# A minibinder for a VanZ-like protein

The target is a VanZ-like domain-containing protein from Pseudoflavonifractor, possibly just one domain of it. The binding site is a largely helical surface, rich in nonpolar side chains, with some polar and charged ones among them.

Target sequence: MRSRLSVHNLNIRHPKMWLGVCMALGVATLLIWGNSMRTSTQSAQQSGSLLAFLTPWLTALGIHPEGFHTILRKLAHFSEYGLLGVLWTFELWLGPHREKRRGAMERLSLCMLTAFLDETIQLFVPGRSGEIRDVWIDTAGAWTGIVITTCLACIAMKFRNRNKNM

Starting binder, 64 residues with two helices: MSFFEKFQKILQKIKEILVELLINAKKKGDGEDGKKLPEPLKKLLKLMEEFMEFFEFFQFFFNQ

Computed backbone of the complex, before any changes:
């Protein structure tokens, strides 16, 4: 009897924060897919503006920007999915789910699905292609975000417990 | 039914729909206009198969 009450109260400390993170997840996912719907011309224009801004600094460092275009796009995708992994980990720790390992793997699977749909969208965008290798990279990004955020959450909980014992 | 079982069932059902669509497109594609429609469907089916294989490796290593 008391375990049901304990689980309910302990699993949802801040329901408003949990709902806020869920909305942030929805917005982040839509932004990721929205970026994939851009044509190759629109995407190249966006990347070209950033590269044009960075070109004087890269030239001063002796780095040729042509190879950087592809690297910048892959890093952006990796970072987008890293953010998605961060948000999913916040959702896991704020929500009612008790088993952190299984909960994290389920959310990583949702990130994998997000990346698959992202590449599927690109198959229908002129000048873009969908490749499984990009799904692998995005999954690695999401996994990285999950691991980093989990480590930070554990550290933060230790500091919080120290303050309560004071 | 577990989350992973639901996930696998959904992926398999979508694959079956795509295969049916491709077969129907090939029947219509005896003409030249049909070739344009099956090309994206073929690429999507290949991507879907690669993703399902990737997900099977994921599930195998983490379902211990």

The site runs from Arg101 to Thr139, so below, residues numbered above 100 are the target's and all others are the binder's. All structures and binding effects here are predicted, and none is measured. Each candidate is built from and compared with the reference, the best design so far.

## Helix 1 and the middle of helix 2

What happens with F7H, E50D and F51L?

Result: The candidate comes out far behind in the prediction, with no reliable bound structure. In the reference, Phe7 lies against Leu113, Glu50 against Ile132, and Phe51 across Met112, Phe116 and Val135. Shrinking that central ring may be costly, but the edits cannot be separated.

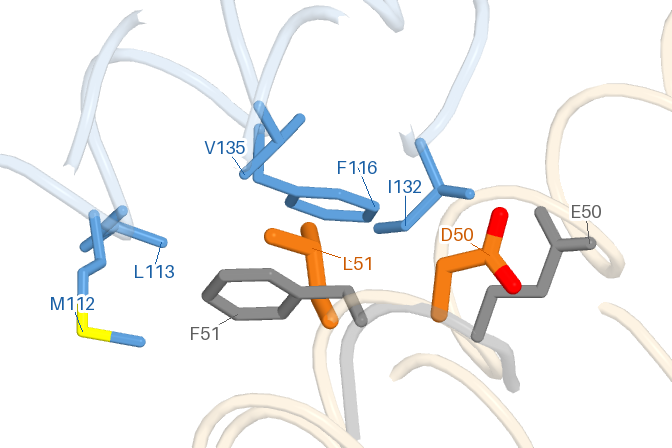
F51L and E50D are laid onto the reference pose near target Met112, Phe116 and Ile132, with old side chains gray, new ones orange and target residues blue. Dashes in these pictures mark polar contacts in a single prediction; the text goes by what most predictions agree on, which may be fewer bonds.

How do F3L, F7E and I14M fare?

Result: Together they are predicted to be helpful. Glu7 keeps the Leu113 contact and adds a hydrogen bond to Ser109, which phenylalanine's ring cannot offer. Leu3 holds Glu106 and Leu110 but leaves Ser109, and the previously uninvolved position 14 grazes Phe116. Leu11 and Phe51 also gain Leu113. This candidate becomes the reference.

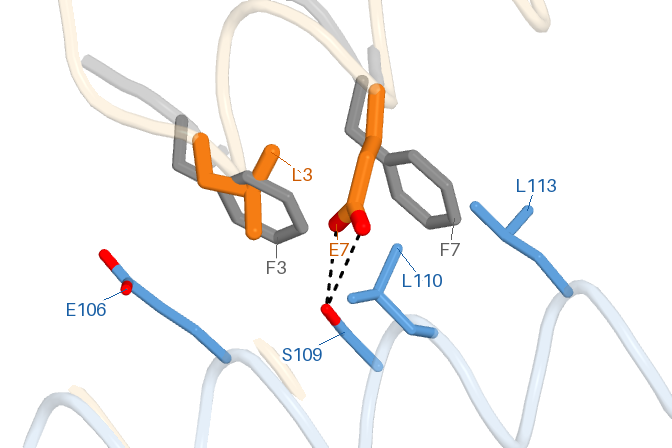
F3L and F7E are shown with target Glu106, Ser109, Leu110 and Leu113.

## The C-terminal half of helix 2

What do F54M and F62Y do?

Result: The pair comes out ahead in the prediction and is carried forward. Flexible Met54 keeps the ring's contacts with Met112, Val135, Trp136 and Thr139. Where Phe62 met only Met105, Tyr62 also reaches Arg102 and hydrogen-bonds to Glu106, a plausible source of the gain.

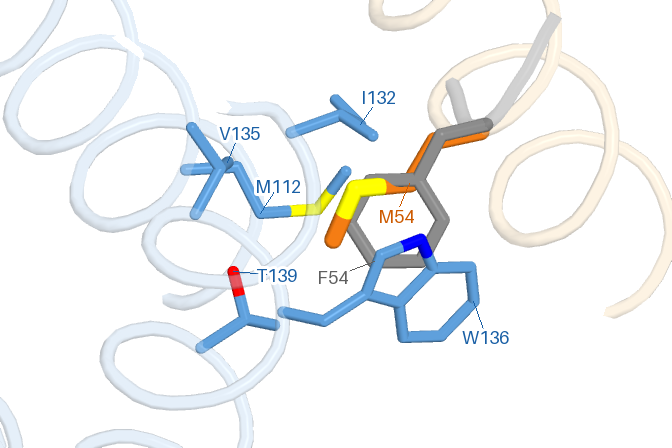
F54M is shown with target Met112, Val135, Trp136 and Thr139.

What about E50L, F51Y and Y62M?

Result: A heavily harmful effect is predicted. Leu50 still meets Ile132, and Tyr51 hydrogen-bonds to the Leu113 backbone, but Met62 gives up Arg102 and Glu106. Glu7 and Leu11 also lose Leu113. The new hydroxyl may be a poor fit for such a nonpolar patch, despite its bond.

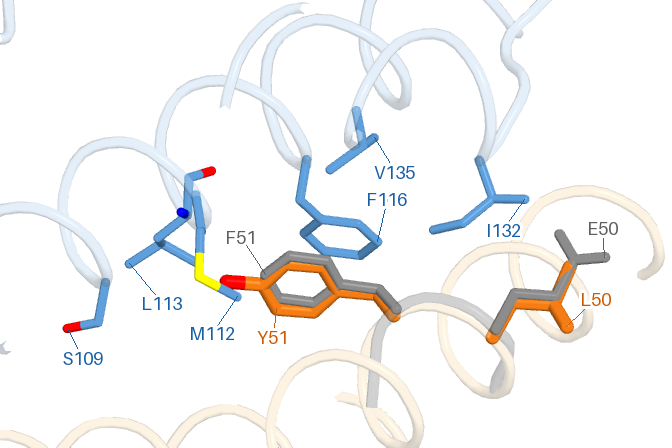
F51Y and E50L are shown with target Met112, Leu113, Phe116 and Ile132.

## Helix 1 and the start of helix 2

Where do L11Q, L41N and K43S lead?

Result: The prediction puts them far behind and cannot place the binder with confidence. Leu11 lay against Leu113, Leu41 brushed Phe124, and Lys43 rested on Leu123. The polar replacements probably offer these greasy partners too little nonpolar surface.

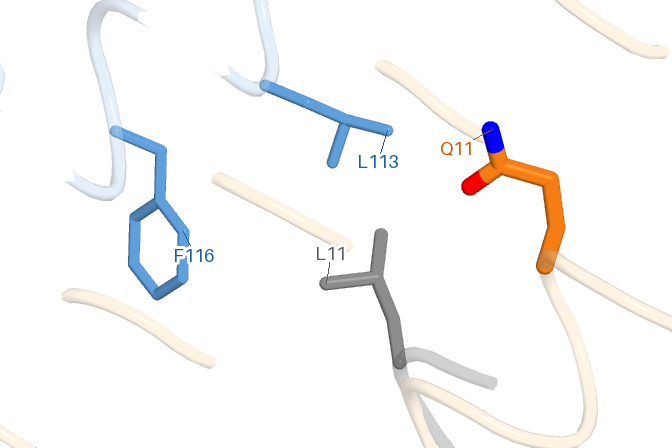
L11Q is laid onto the reference pose beside target Leu113 and Phe116.

How do L3A and E7L compare?

Result: They are predicted to be harmful. Short Ala3 no longer reaches Leu110. Leu7 cannot hydrogen-bond to Ser109 and only skims its surroundings, suggesting that a greasier side chain is no automatic gain here.

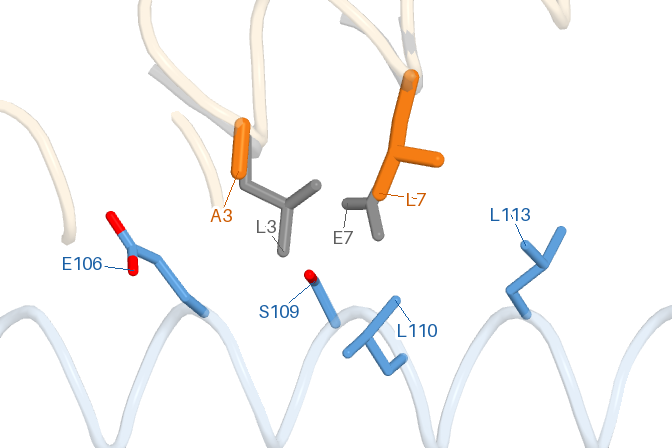
E7L and L3A are shown with target Glu106, Ser109, Leu110 and Leu113.

What follows from L47S and Q64D?

Result: This candidate falls far behind in the prediction. Leu47 nestled among Phe116, Glu119, Glu131 and Ile132, whereas little Ser47 just grazes Phe116 and Ile132. Position 64 brushes Arg101 either way, so the lost packing at 47 is the likelier cause.

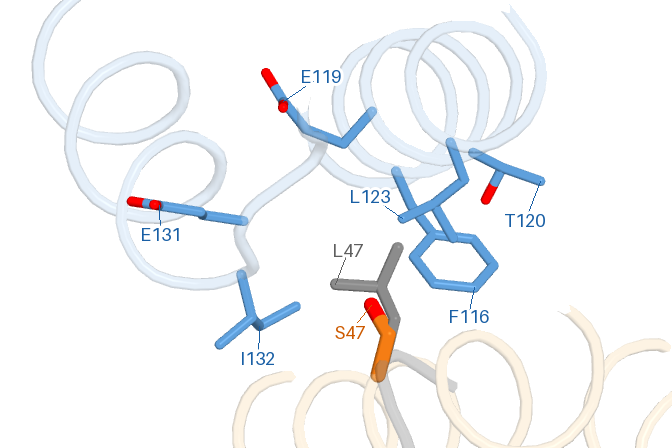
L47S is shown with target Phe116, Glu119, Glu131 and Ile132.

What is the effect of P40L, F55L and E56Q?

Result: The trio is predicted to be helpful and makes the new reference. Leu40 meets Phe124 as proline did, Leu55 loosens the contact with Ser109 and Met112, and position 56 stays off the target. Leu3's backbone gains a hydrogen bond to Glu106, while Leu11 loses Leu113. These mixed changes do not clearly explain the gain.

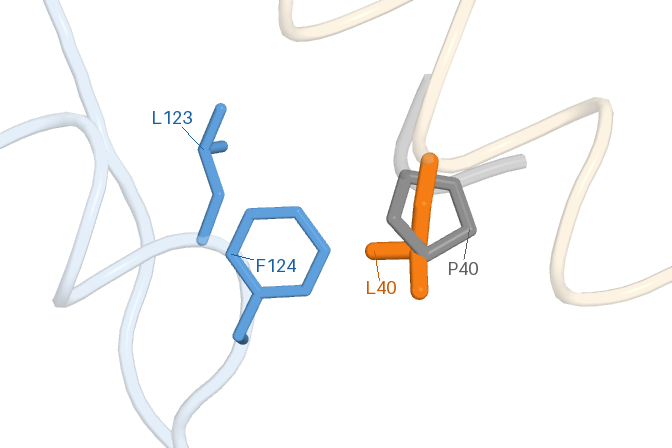
P40L is shown with target Leu123 and Phe124.

## Around Phe116 and Thr120

How do Q8M, L44Q and M48V fare?

Result: They are predicted to be harmless, with no real gain, so the reference stays. Gln44 keeps leucine's contacts with Thr120 and Leu123, and its amide adds a hydrogen bond to Thr120. Val48 meets Phe116 as methionine did, and position 8 remains off the target.

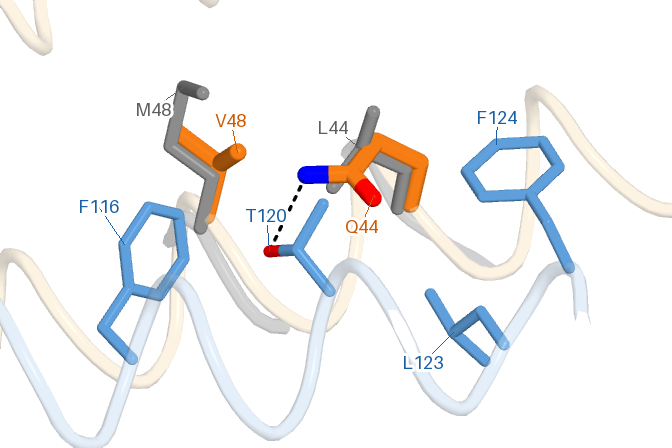
L44Q and M48V are shown with target Phe116, Thr120 and Leu123.

What happens with I10G, K27E and M48V?

Result: Here the prediction is strongly harmful. Val48 still meets Phe116, and positions 10 and 27 have no lasting target contact, yet both hydrogen bonds to Glu106 vanish. Since Val48 was tolerated before, glycine weakening helix 1 or the charge reversal at 27 seems more likely responsible.

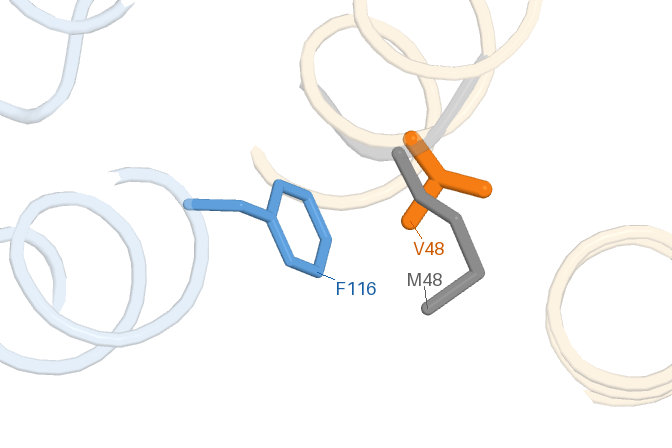
M48V is shown with target Phe116.

What do L44F, M48V and Y62F do?

Result: They come out behind in the prediction. Phe44 and Val48 keep their predecessors' partners. Phe62, lacking the hydroxyl, trades Arg102 and Glu106 for Leu108. The backbone hydrogen bonds from Leu3 to Glu106 and Phe61 to Arg101 also go, which may add to the cost.

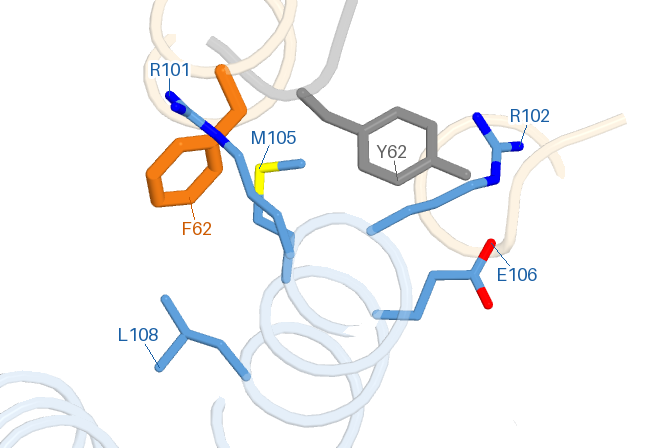
Y62F is shown with target Arg102, Met105, Glu106 and Leu108.

What about L44Q with E53D?

Result: The prediction is about level with the reference, which stays. Gln44 again hydrogen-bonds to Thr120, retains Leu123 and now reaches Phe124. Position 53 has no steady partner with either acid.

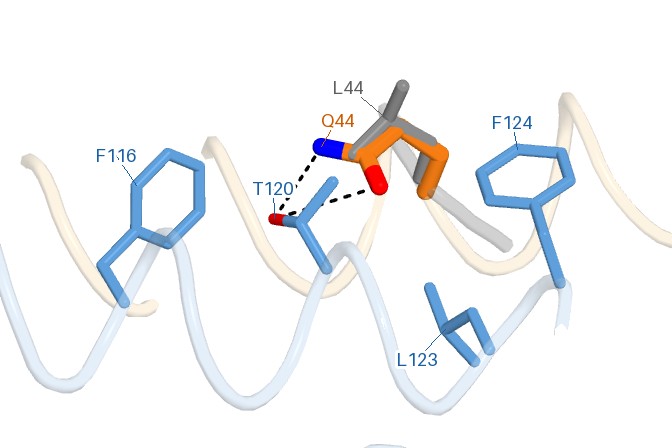
L44Q is shown with target Thr120, Leu123 and Phe124.

How do L11V, L55I and F57L compare?

Result: They are predicted to be very harmful. The contacts shift too little to explain it: Val11 still brushes Phe116, Ile55 loses a faint touch on Ser109, Leu57 keeps Trp136, and Leu3's backbone bond goes. Valine and isoleucine branch close to the backbone and may suit these helices less well.

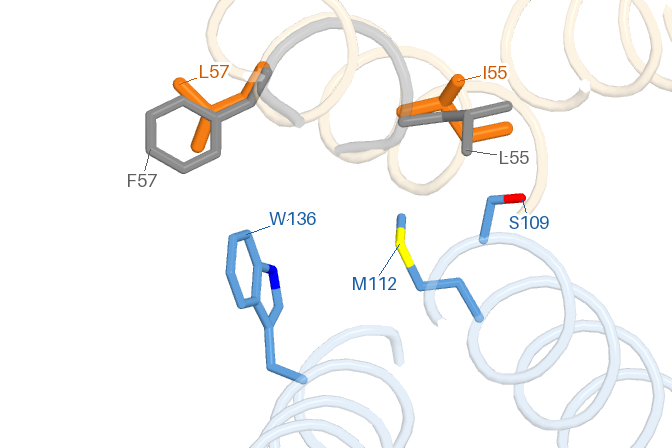
F57L and L55I are shown with target Ser109, Met112 and Trp136.

What follows from L37K and L44Q?

Result: The pair is predicted to be harmless but no better, and is not kept. Position 37 stays off the target. Gln44 now meets only Phe124, while Leu47 picks up Thr120. The outcome is similar with or without Gln44's hydrogen bond, so that bond seems to add little.

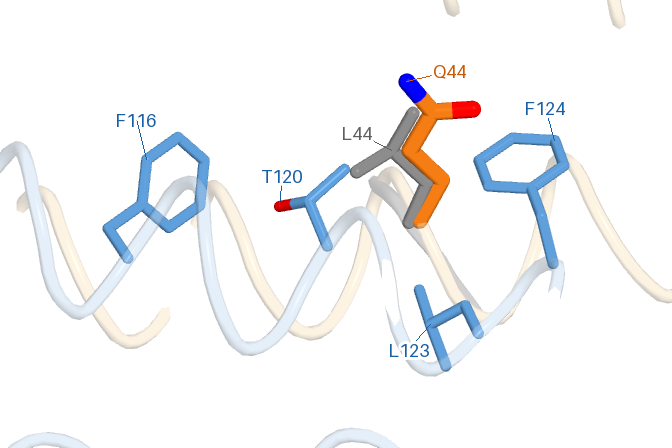
L44Q is shown with target Thr120, Leu123 and Phe124.

## The chain ends and the central patch

Where do L3Q, L37F and Y62F lead?

Result: This candidate comes out behind in the prediction. Gln3 exchanges Leu110 for Ser109 and loses the backbone bond to Glu106, while Phe37 finds no partner. Phe62 again gives up Arg102 and Glu106, so polar anchoring at this end probably suffers.

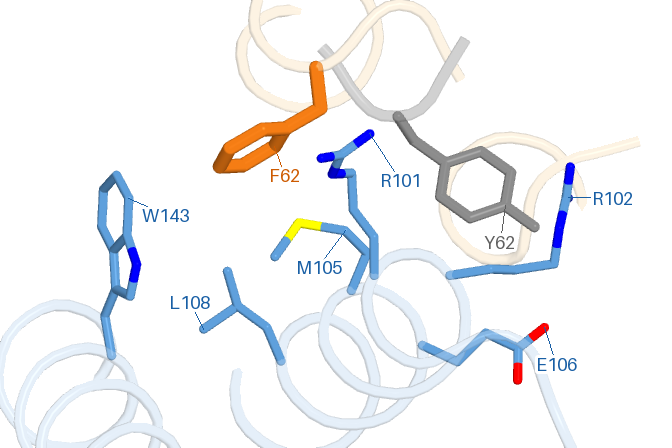
Y62F is shown with target Arg102, Met105, Glu106 and Leu108.

What happens with E7M, L11W and L47I?

Result: The prediction leaves them far behind, without a dependable binding position. Methionine cannot replace Glu7's bond to Ser109, tryptophan adds bulk where Leu11 grazed Phe116, and isoleucine reshapes the side chain facing Ile132. Any of these could contribute.

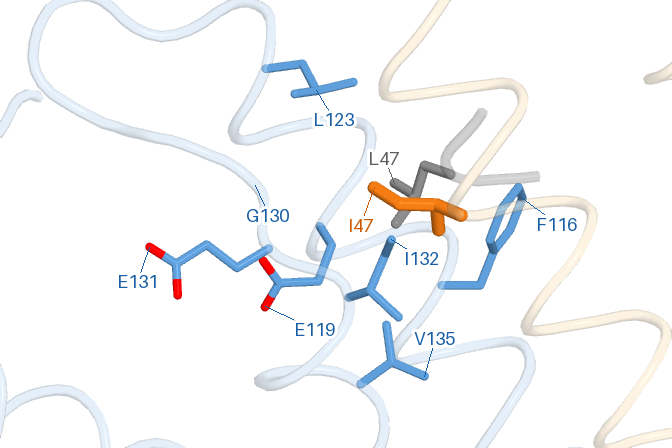
L47I is shown with target Phe116, Glu119, Glu131 and Ile132.

How do F4H, M54R and F57M fare?

Result: They are predicted to be severely harmful, and no trustworthy complex emerges. Phe4 covered Met105 and Ser109, and Phe57 lay against Trp136. Arg54 would bring a charge to the mostly nonpolar patch that Met54 filled, a likely mismatch.

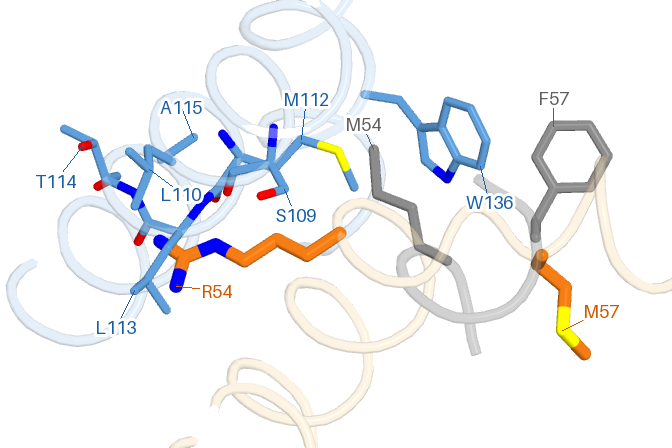
M54R and F57M are laid onto the reference pose near target Met112, Leu113 and Trp136.

What do L11Q, L44D and Y62F do?

Result: They land far behind in the prediction, with the binder's placement uncertain. Gln11 replaces a leucine near Phe116, and Phe62 cannot make the Glu106 bond. Unlike the tolerated glutamine, Asp44 is short and charged, which may sit badly beside Leu123.

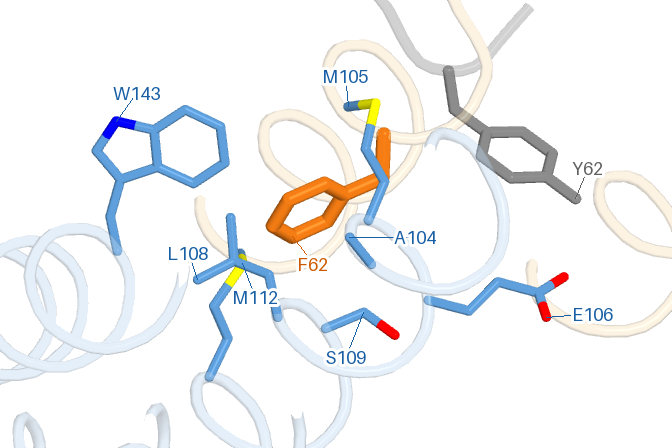
Y62F is laid onto the reference pose near target Met105, Glu106 and Leu108.

What about E7P, F51Y and F58A?

Result: A large harmful effect is predicted, with no convincing bound arrangement. Proline removes the Ser109 bond and may disrupt helix 1, while Tyr51 brings a hydroxyl to the nonpolar center. Ala58 deletes a ring that spanned Leu108, Met112, Trp136 and Thr139.

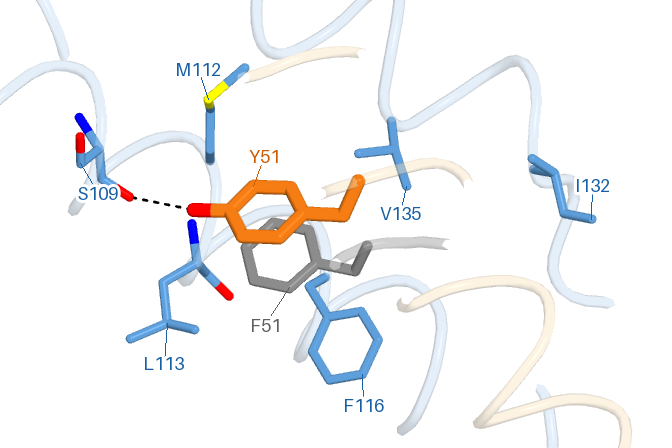
F51Y is shown with target Met112, Leu113, Phe116 and Val135.

## The whole interface

The best design carries F3L, F7E, I14M, P40L, F54M, F55L, E56Q and F62Y, and comes out far ahead of the start in the prediction.

Final sequence: MSLFEKEQKILQKMKEILVELLINAKKKGDGEDGKKLPELLKKLLKLMEEFMEMLQFFQFFYNQ

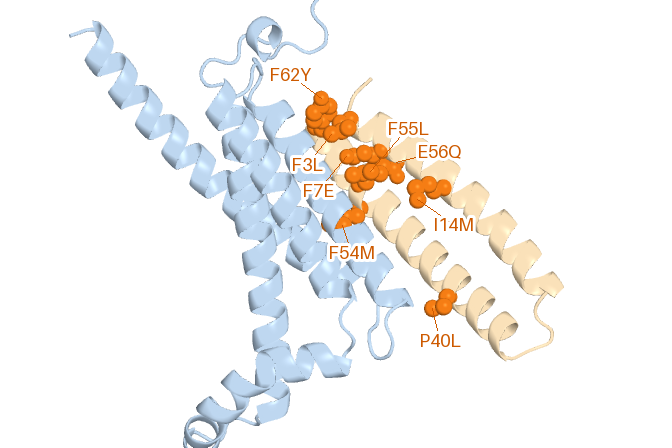
The final complex shows the target in pale blue, the binder in pale orange and side chains that differ from the start as orange spheres.

What does this target want? Since edits came in groups, each preference is an inference. The predictions favor a nonpolar stripe along helix 2: Leu47 by Phe116 and Ile132, Phe51 over Met112 and Phe116, and Met54 and Phe58 between Met112 and Trp136. Leu40 and Phe57 extend it to Phe124 and Trp136. Beside that stripe, they favor nonpolar Leu3 and Phe4, along with hydrogen bonds from Glu7 to Ser109 and Tyr62 to Glu106.

Position 44 appears to accept leucine or glutamine, and position 48 methionine or valine. The predictions argue against shrinking the central side chains, adding charge or a hydroxyl to the nonpolar stripe, removing the two side-chain hydrogen bonds, and putting glycine or proline into helix 1.